# Nanobody mutations against a Rhodoplanes elegans protein

The target is the C-type lysozyme inhibitor domain-containing protein from Rhodoplanes elegans.

Target sequence: MYITASAIVISLVVAAGAQEGQRLSCTGAMIEPTALAKTPQTIQVTVKSGNVSVDAGGKTTDARVVSNNTIQLKFEAGDLVGEYFHYTGQLFIIYPSGHLAQMTCSKK

Starting nanobody, numbered sequentially along the chain: QVQLQESGGGLVQAGGSLRLSCAVSGIILAGAFMYWYRQAPGKQRELVAIISLGGMTRYADSAKGRFTISRDNTKNTVYLQMDNLKPEDTAVYYCNAFSGDAFYWGQGTQVTVSS

Here is the predicted structure of the unmutated complex.
Amino acid sequence: MYITASAIVISLVVAAGAQEGQRLSCTGAMIEPTALAKTPQTIQVTVKSGNVSVDAGGKTTDARVVSNNTIQLKFEAGDLVGEYFHYTGQLFIIYPSGHLAQMTCSKK
Amino acid sequence: QVQLQESGGGLVQAGGSLRLSCAVSGIILAGAFMYWYRQAPGKQRELVAIISLGGMTRYADSAKGRFTISRDNTKNTVYLQMDNLKPEDTAVYYCNAFSGDAFYWGQGTQVTVSS
Repeated sequence: MYITASAIVISLVVAAGAQEGQRLSCTGAMIEPTALAKTPQTIQVTVKSGNVSVDAGGKTTDARVVSNNTIQLKFEAGDLVGEYFHYTGQLFIIYPSGHLAQMTCSKK
Repeated sequence: QVQLQESGGGLVQAGGSLRLSCAVSGIILAGAFMYWYRQAPGKQRELVAIISLGGMTRYADSAKGRFTISRDNTKNTVYLQMDNLKPEDTAVYYCNAFSGDAFYWGQGTQVTVSS
């Protein structure tokens, strides 16, 4: 039996580097800074060979891995940039519109 | 208490350059997403540039290739280097931070580009 928070953190740290097939189920909010609005958001993130697939609202965006170290996974696609922090399970995505997705993820 | 103070605005001729600064207190800059916005008279406030927690940058189309966002975490200060300025860049420029699930805005600095 795994200790919930500690086991999740340990698993995220062990998964340093891009791993084929790793899936993240993420929940949080889309944030619009000028309107101070938060909209509930769910996304699925899949790590593939050298890229990341972001599935939100039925739209899939394929992103290139910029780096993946013990601290964080960074990825980008055009003007979209993303940062996933392995230790906390937090994901941040900056969309071309300037909106910020602030998410908490779990491994699937 | 979080405070954001913009500086470095002013009057500049078209084709010129300015560097804006945003001095931040009350939060650690390294833990914040930092934005530059601008608002011209009679227009909506628009995004100019973003720098993420991990240092990744993003620019609006109108700013790409001319403006550069950067930060100095030791001075807790964010910069916007603006090159090849055009009259349509005339606006009040605002620094904006997202940290600790909250937004913080500066009071703005006026940039005026004469033709």

All structures and binding effects here are computed estimates that await experimental confirmation.

1. In silico, R58V should raise affinity for the target. In the binder's CDR2, R58 lies against target D79 and hydrogen-bonds to its backbone. Valine gives up those contacts and meets target V81, I94 and P96 instead, which suggests that a compact nonpolar side chain makes better use of this spot than a long, charged one. R58V is carried forward.

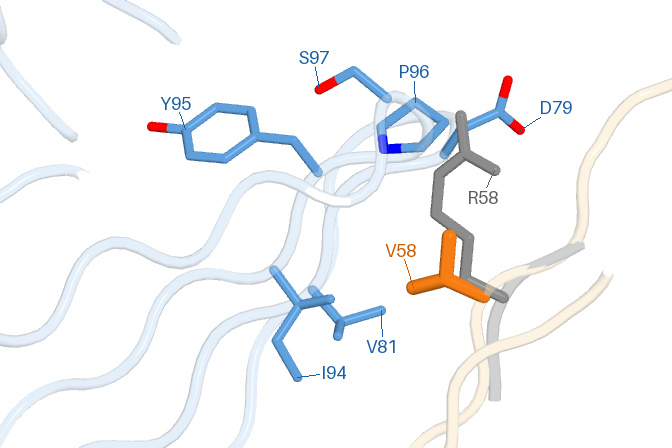
R58V beside target D79, V81, I94 and P96, with the old side chain gray, the new one orange and target residues blue. The close-ups each come from a single predicted structure, whose polar contacts are dashed; a bond that most other predictions lack is treated as absent in the text.

2. The predicted effect of I50F/F98S on binding, judged against the best design so far, is a large reduction. Before the change, binder I50 in CDR2 rests on target I94, and binder F98 in CDR3 covers target I31, L100 and Q102. The candidate cannot be placed reliably on the target, so its contacts are unknown. Crowding at 50 and loss of nonpolar surface at 98 are both plausible causes, and the pair is dropped.

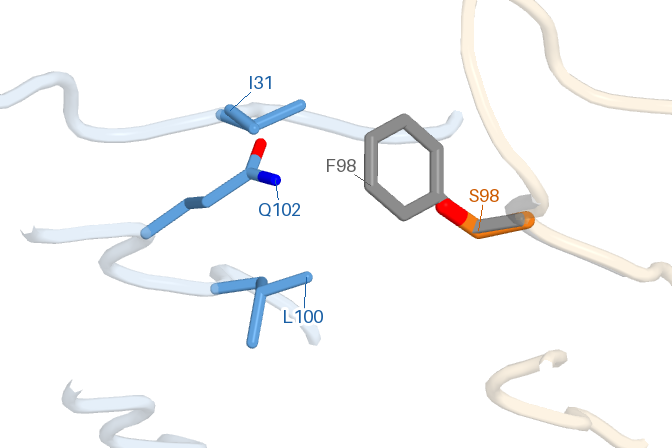
F98S, overlaid on the earlier design's pose, near target I31, L100 and Q102.

3. Computed affinity following L53I turns out essentially unchanged. This CDR2 leucine touches two aromatic rings, target F85 and F92, whereas isoleucine reaches only F85. The two side chains are equal in size and similarly hydrophobic, which may be why the difference costs so little. The binder keeps L53.

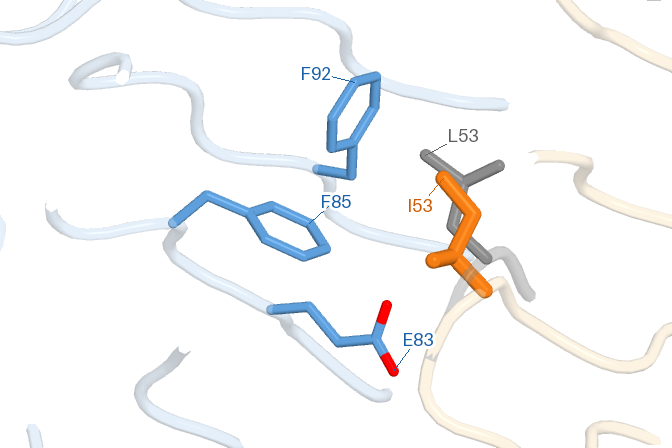
L53I next to target E83, F85 and F92.

4. I50Y is predicted to weaken binding greatly. Tyrosine still meets target I94, but binder F33 loses target I94 and L100, and binder L53 loses target F92. New contacts from binder Y35, R45 and W105 apparently do not compensate. A likely reading is that the larger ring does not fit and pushes its neighbours off the target's hydrophobic strands, so I50 stays.

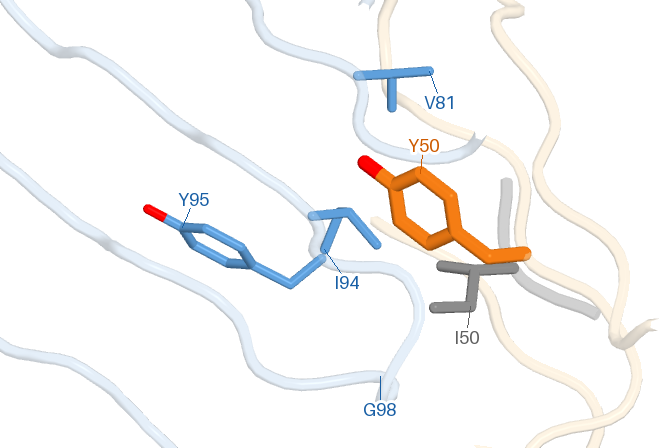
I50Y among target V81, I94, Y95 and G98.

5. M56Y versus the best design so far gives a large advantage in modelled binding to the existing design. In CDR2, M56 stretches across target V66, K74, V81 and E83. Tyrosine retains only the two valines, and binder V58 also loses target I94. Methionine can bend along the carbon stems of charged residues, something a rigid ring probably cannot do here. The mutation is discarded.

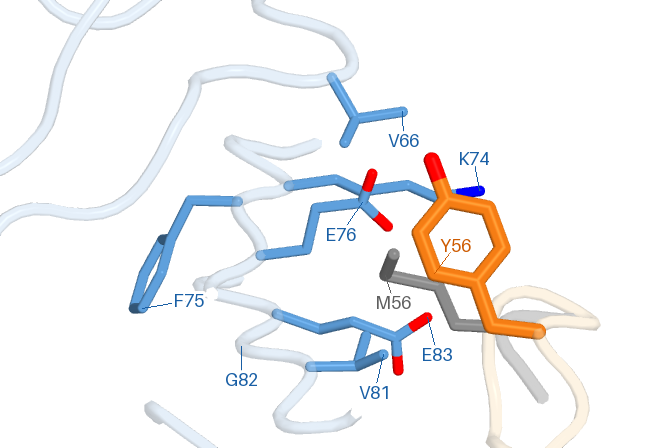
M56Y with surrounding target residues, including V66, K74, V81 and E83.

6. L53F/V58I, when placed in the best design so far, shifts predicted binding unfavorably. Binder F53 keeps target F85 but loses F92, while binder I58 adds target Y95 to the V81, I94 and P96 that valine already reaches. Both CDR2 side chains grow, and their effects cannot be separated. Notice that reaching a new residue does not guarantee a better candidate. Neither mutation is kept.

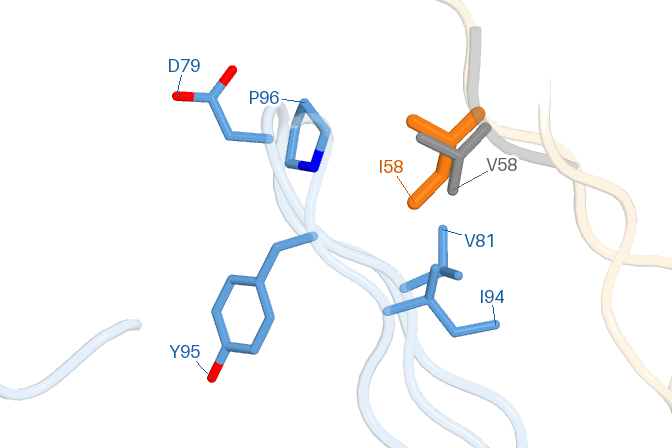
V58I near target V81, I94, Y95 and P96.

7. In silico, M56V should lower affinity sharply. Valine still touches target K74, V81 and E83 but falls short of V66, and neighbouring binder V58 comes away from target V81. Being nonpolar is apparently insufficient at 56. Together with the tyrosine result, this points to methionine's reach and flexibility, and M56 remains.

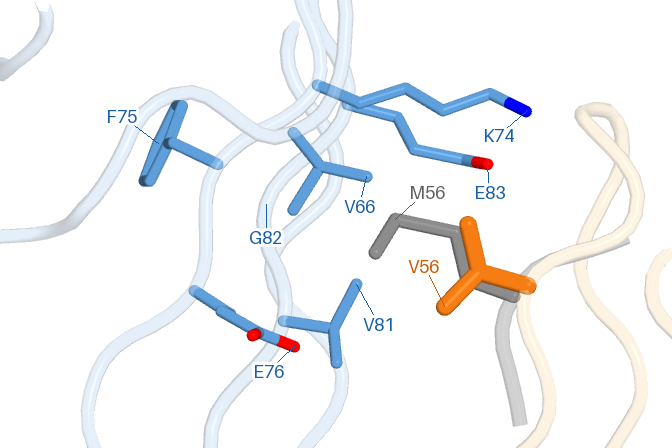
M56V facing target V66, K74, V81 and E83.

8. The computed effect of F33I on binding is an improvement. In CDR1, isoleucine contacts the same target residues as phenylalanine: F92, I94 and L100. Elsewhere, binder Y37 gains target P33, and binder L53 gains a backbone hydrogen bond to target E83. The smaller side chain may let the surfaces settle together while still covering the hydrophobic patch. F33I joins R58V in the best design so far.

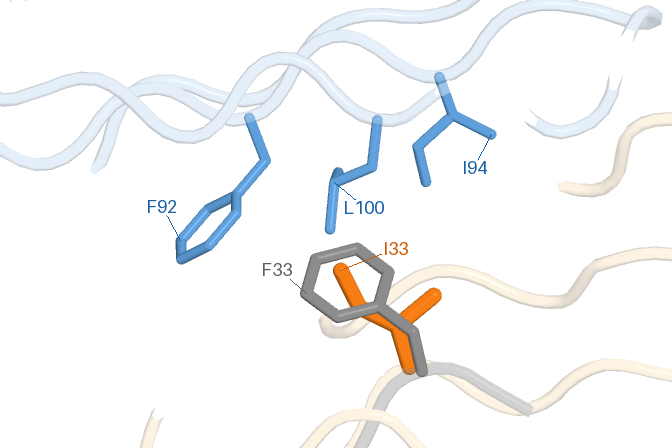
F33I against target F92, I94 and L100.

9. Predicted affinity following F98D turns out far lower. Aspartate only grazes target I31, L100 and Q102, which the phenyl ring covers. Nearby contacts rearrange: binder Y37 and R45 gain hydrogen bonds to the target backbone, but binder I33 loses target I94 and binder Y35 loses target P33. A charge beside nonpolar side chains probably sheds water with little in return. F98 is retained.

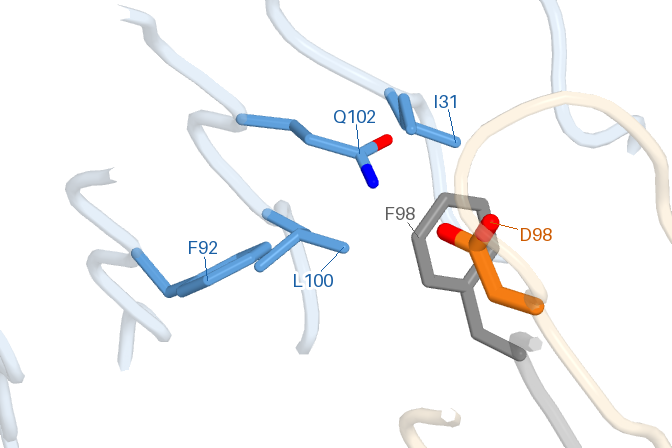
F98D beside target I31, F92, L100 and Q102.

10. A30S leaves modelled binding about the same. Neither alanine nor serine at this CDR1 position makes a lasting contact with the target, so the added hydroxyl presumably has nothing there to engage or disturb. It is not carried forward.

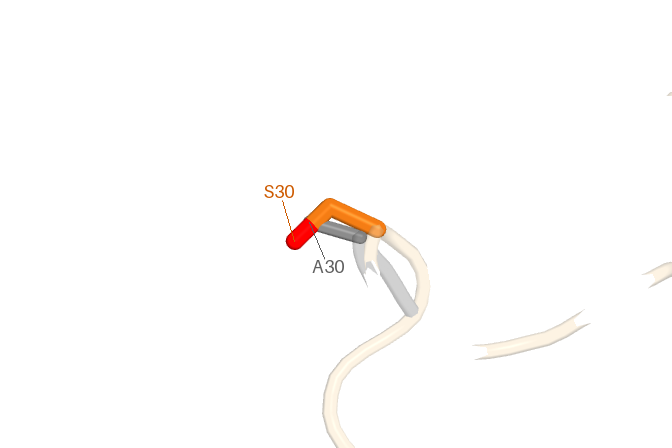
A30S, with no target residue near enough to be drawn.

11. Between L53Y/F98T and the best design so far, predicted binding strongly favors the existing design. Binder Y53 keeps target F92 but loses F85 and the backbone hydrogen bond to E83. Binder T98 merely brushes target L100, giving up I31 and Q102, and binder D101 no longer hydrogen-bonds to target Q102. Both sites lose contact as they become more polar, so either could be responsible. The pair is set aside.

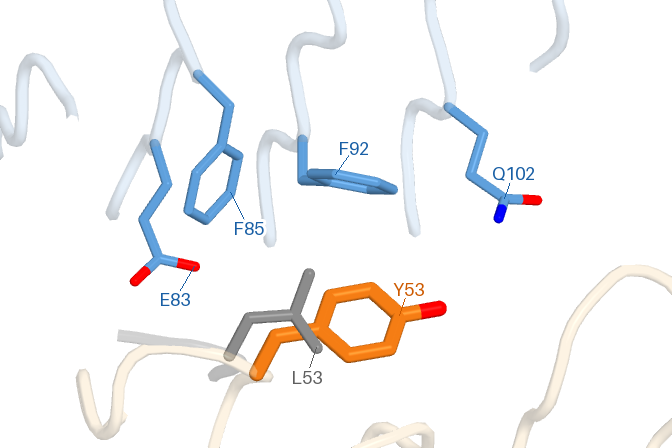
L53Y near target E83, F85, F92 and Q102.

12. G54F/T57N, placed in the best design so far, shifts computed binding very unfavorably. In CDR2, F54 preserves glycine's backbone hydrogen bonds to target K74 and E83 and adds packing against Q72, K74, E83 and F85. Binder residue 57 hardly reaches target V81 in either form. These contacts do not explain the loss. Glycine may permit a backbone shape that strains other residues, but T57N could also contribute, and both are dropped.

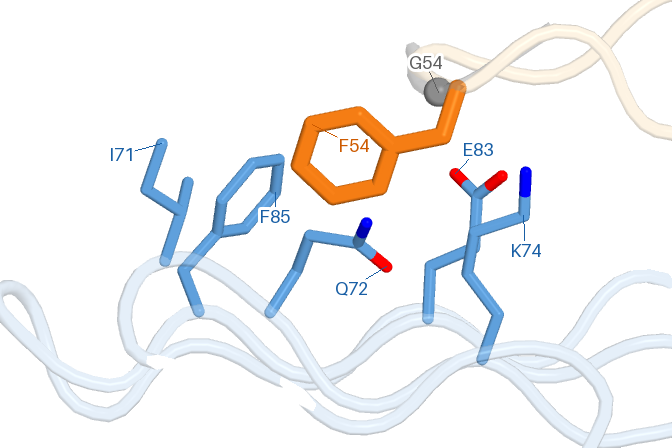
G54F among target I71, Q72, K74, E83 and F85.

13. In silico, F103L should not appreciably alter affinity. In the best design so far, this CDR3 phenylalanine lies against target I31, E32 and P33. Leucine meets target P33 and L36, while binder Y37 loses target P33 and binder L47 loses target G98. One nonpolar contact pattern seems to substitute for another, and F103 stays.

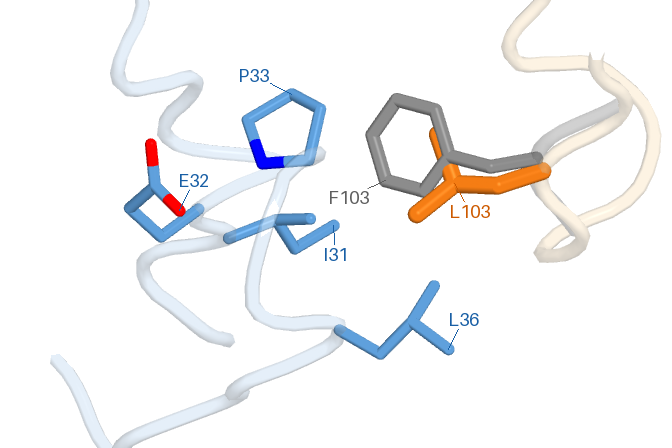
F103L alongside target I31, E32, P33 and L36.

14. The expected effect of F98V on binding, judged against the best design so far, is neutral. Valine keeps target L100 and trades I31 and Q102 for P33. Binder Y35 and I50 gain contact with target G98, Y35 hydrogen-bonding to its backbone, while the losses include the bond from binder D101 to target Q102. Given the aspartate result, nonpolar character seems more important at 98 than a ring. The mutation is not adopted.

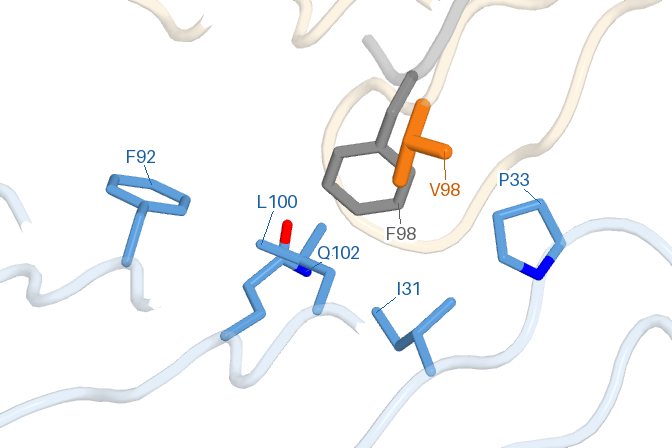
F98V with target I31, P33, F92, L100 and Q102.

15. Modelled affinity following F98Q turns out much lower. Glutamine touches target L100 and hydrogen-bonds to Q102, as does the backbone of binder G100. However, target I31 is released, and binder Y35, L47 and V58 lose target P33, G98 and P96, respectively. New hydrogen bonds appear to be a poor exchange for hydrophobic cover here, so F98 remains.

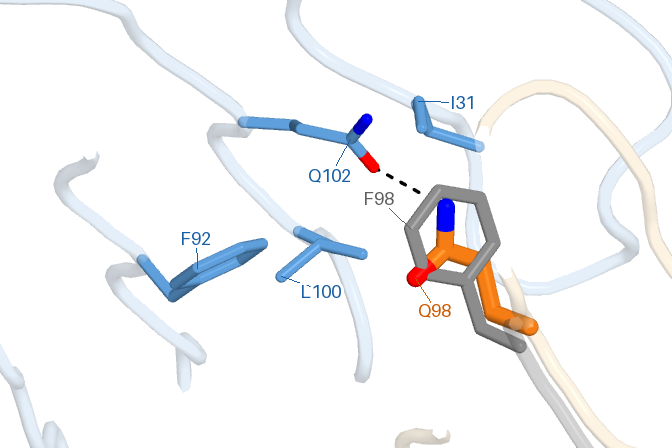
F98Q close to target I31, F92, L100 and Q102.

16. I50L is expected to weaken binding. Leucine maintains the contact with target I94, but binder Y37 parts from target P33 and binder L47 from target G98. The same losses accompany the neutral F103L, so they are not a sufficient explanation. Since leucine and isoleucine differ only in branching, exact shape probably matters at 50. Isoleucine is kept.

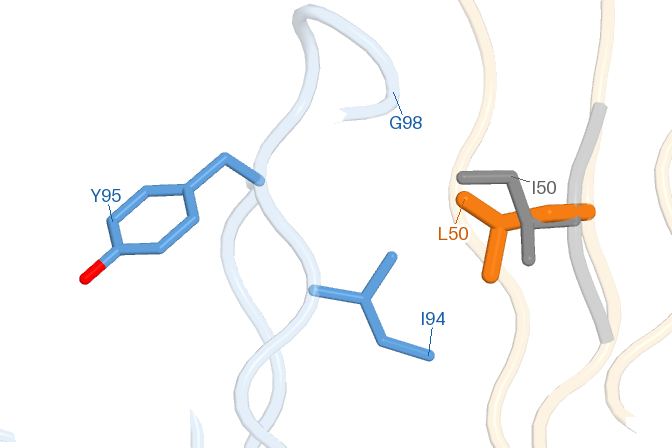
I50L beside target I94, Y95 and G98.

17. M34V/L53I versus the best design so far gives the advantage in predicted binding to the candidate. Binder residue 34, in CDR1, has no persistent target contact before or after. Binder I53 keeps leucine's contacts with target F85 and F92 and its backbone hydrogen bond to E83. Binder Y35 now meets target G98 and hydrogen-bonds to its backbone, binder M56 trades target V66 for G82, and binder Y37 and L47 lose contacts. L53I alone is neutral in an earlier background, so V34 may help by reseating its neighbours, but it is never tested alone. Both mutations are carried forward.

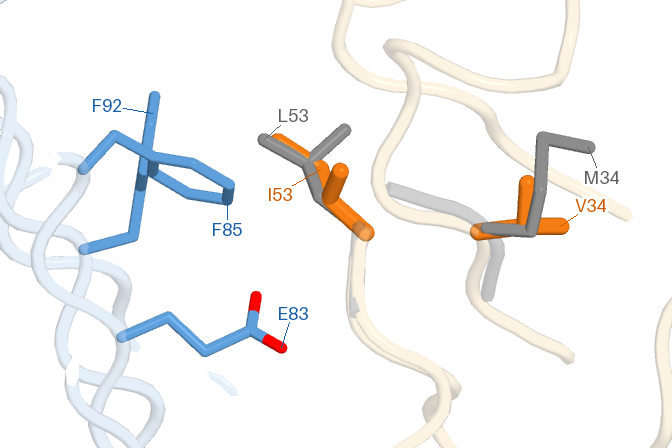
M34V/L53I, shown with target E83, F85 and F92.

18. D101Y, when placed in the best design so far, leaves computed binding about where it was. The CDR3 aspartate hydrogen-bonds to target Q102, whereas tyrosine leans against it. Binder M56 also regains target V66 and gives up G82. The exchanges seem to balance, and D101 stays.

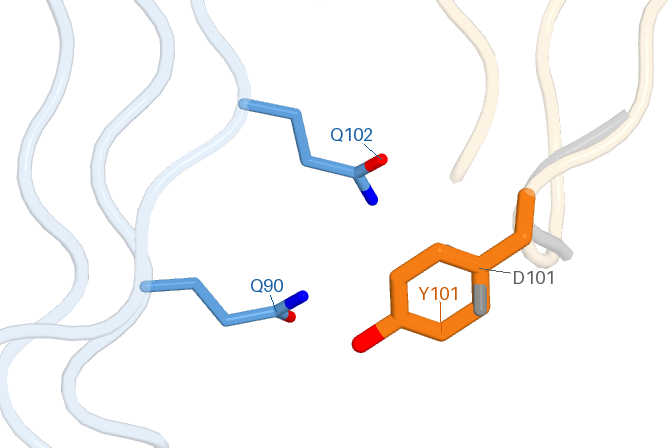
D101Y near target Q90 and Q102.

19. In silico, M56S should lower affinity for the target. Serine hydrogen-bonds to target K74 and still touches V81, but it gives up methionine's packing against K74, G82 and E83. Binder I53 also loses its backbone hydrogen bond to target E83. A short polar side chain apparently cannot replace methionine's broad coverage, so the mutation is dropped.

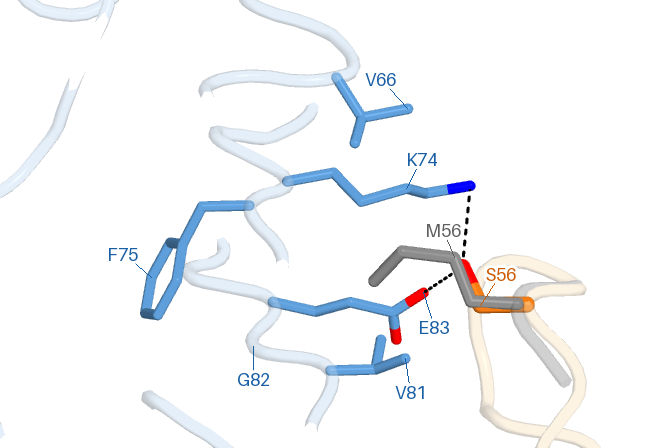
M56S with nearby target residues, including K74, V81, G82 and E83.

The best design overall is candidate 17, which carries F33I/M34V/L53I/R58V. It is predicted to bind far better than the starting nanobody, and its interface is modelled with confidence.

Final sequence: QVQLQESGGGLVQAGGSLRLSCAVSGIILAGAIVYWYRQAPGKQRELVAIISIGGMTVYADSAKGRFTISRDNTKNTVYLQMDNLKPEDTAVYYCNAFSGDAFYWGQGTQVTVSS

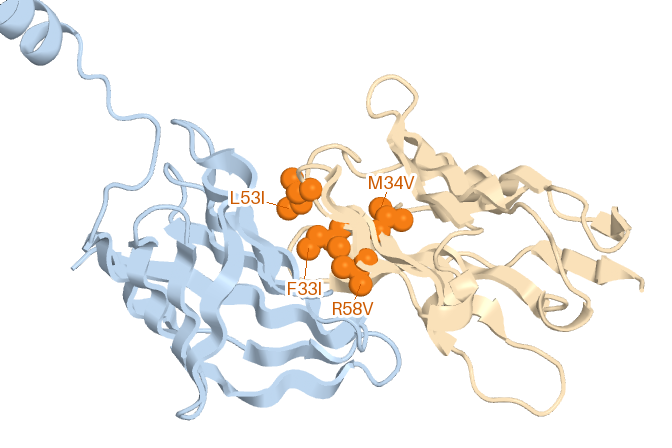
The final complex, with the target pale blue, the binder pale orange and side chains that differ from the start as orange spheres.

The predictions favor a binder that covers the target's hydrophobic strands with closely fitting, branched side chains. That means isoleucine at binder 33 over target F92, I94 and L100, isoleucine at 50 on target I94, and valine at 58 beside target V81. Binder 53 suits isoleucine or leucine against target F85 and F92, with I53 paired with V34 in the best design. Methionine is preferred at binder 56, spanning target K74 and V81 to E83. Binder 98 calls for a nonpolar residue near target L100, either phenylalanine or valine.

Around this core, the modelled interface keeps hydrogen bonds from binder S52, I53 and G54 to target E83, from binder G54 to target K74, and from binder Y35 to the backbone of target G98. Binder K64 forms a salt bridge with target D79, and binder Y37 and W105 rest on target T34, although no candidate mutates these three. Binder positions 30, 101 and 103 tolerate the substitutions tried.

The predictions disfavor polar or charged residues at binder 98, a ring or different branching at 50, and shorter or aromatic replacements at 56. Aromatic residues at 53 and 54 also merit caution, though they appear only in paired mutations. On this target, the fit of a nonpolar side chain seems to count for more than added bulk or an extra hydrogen bond.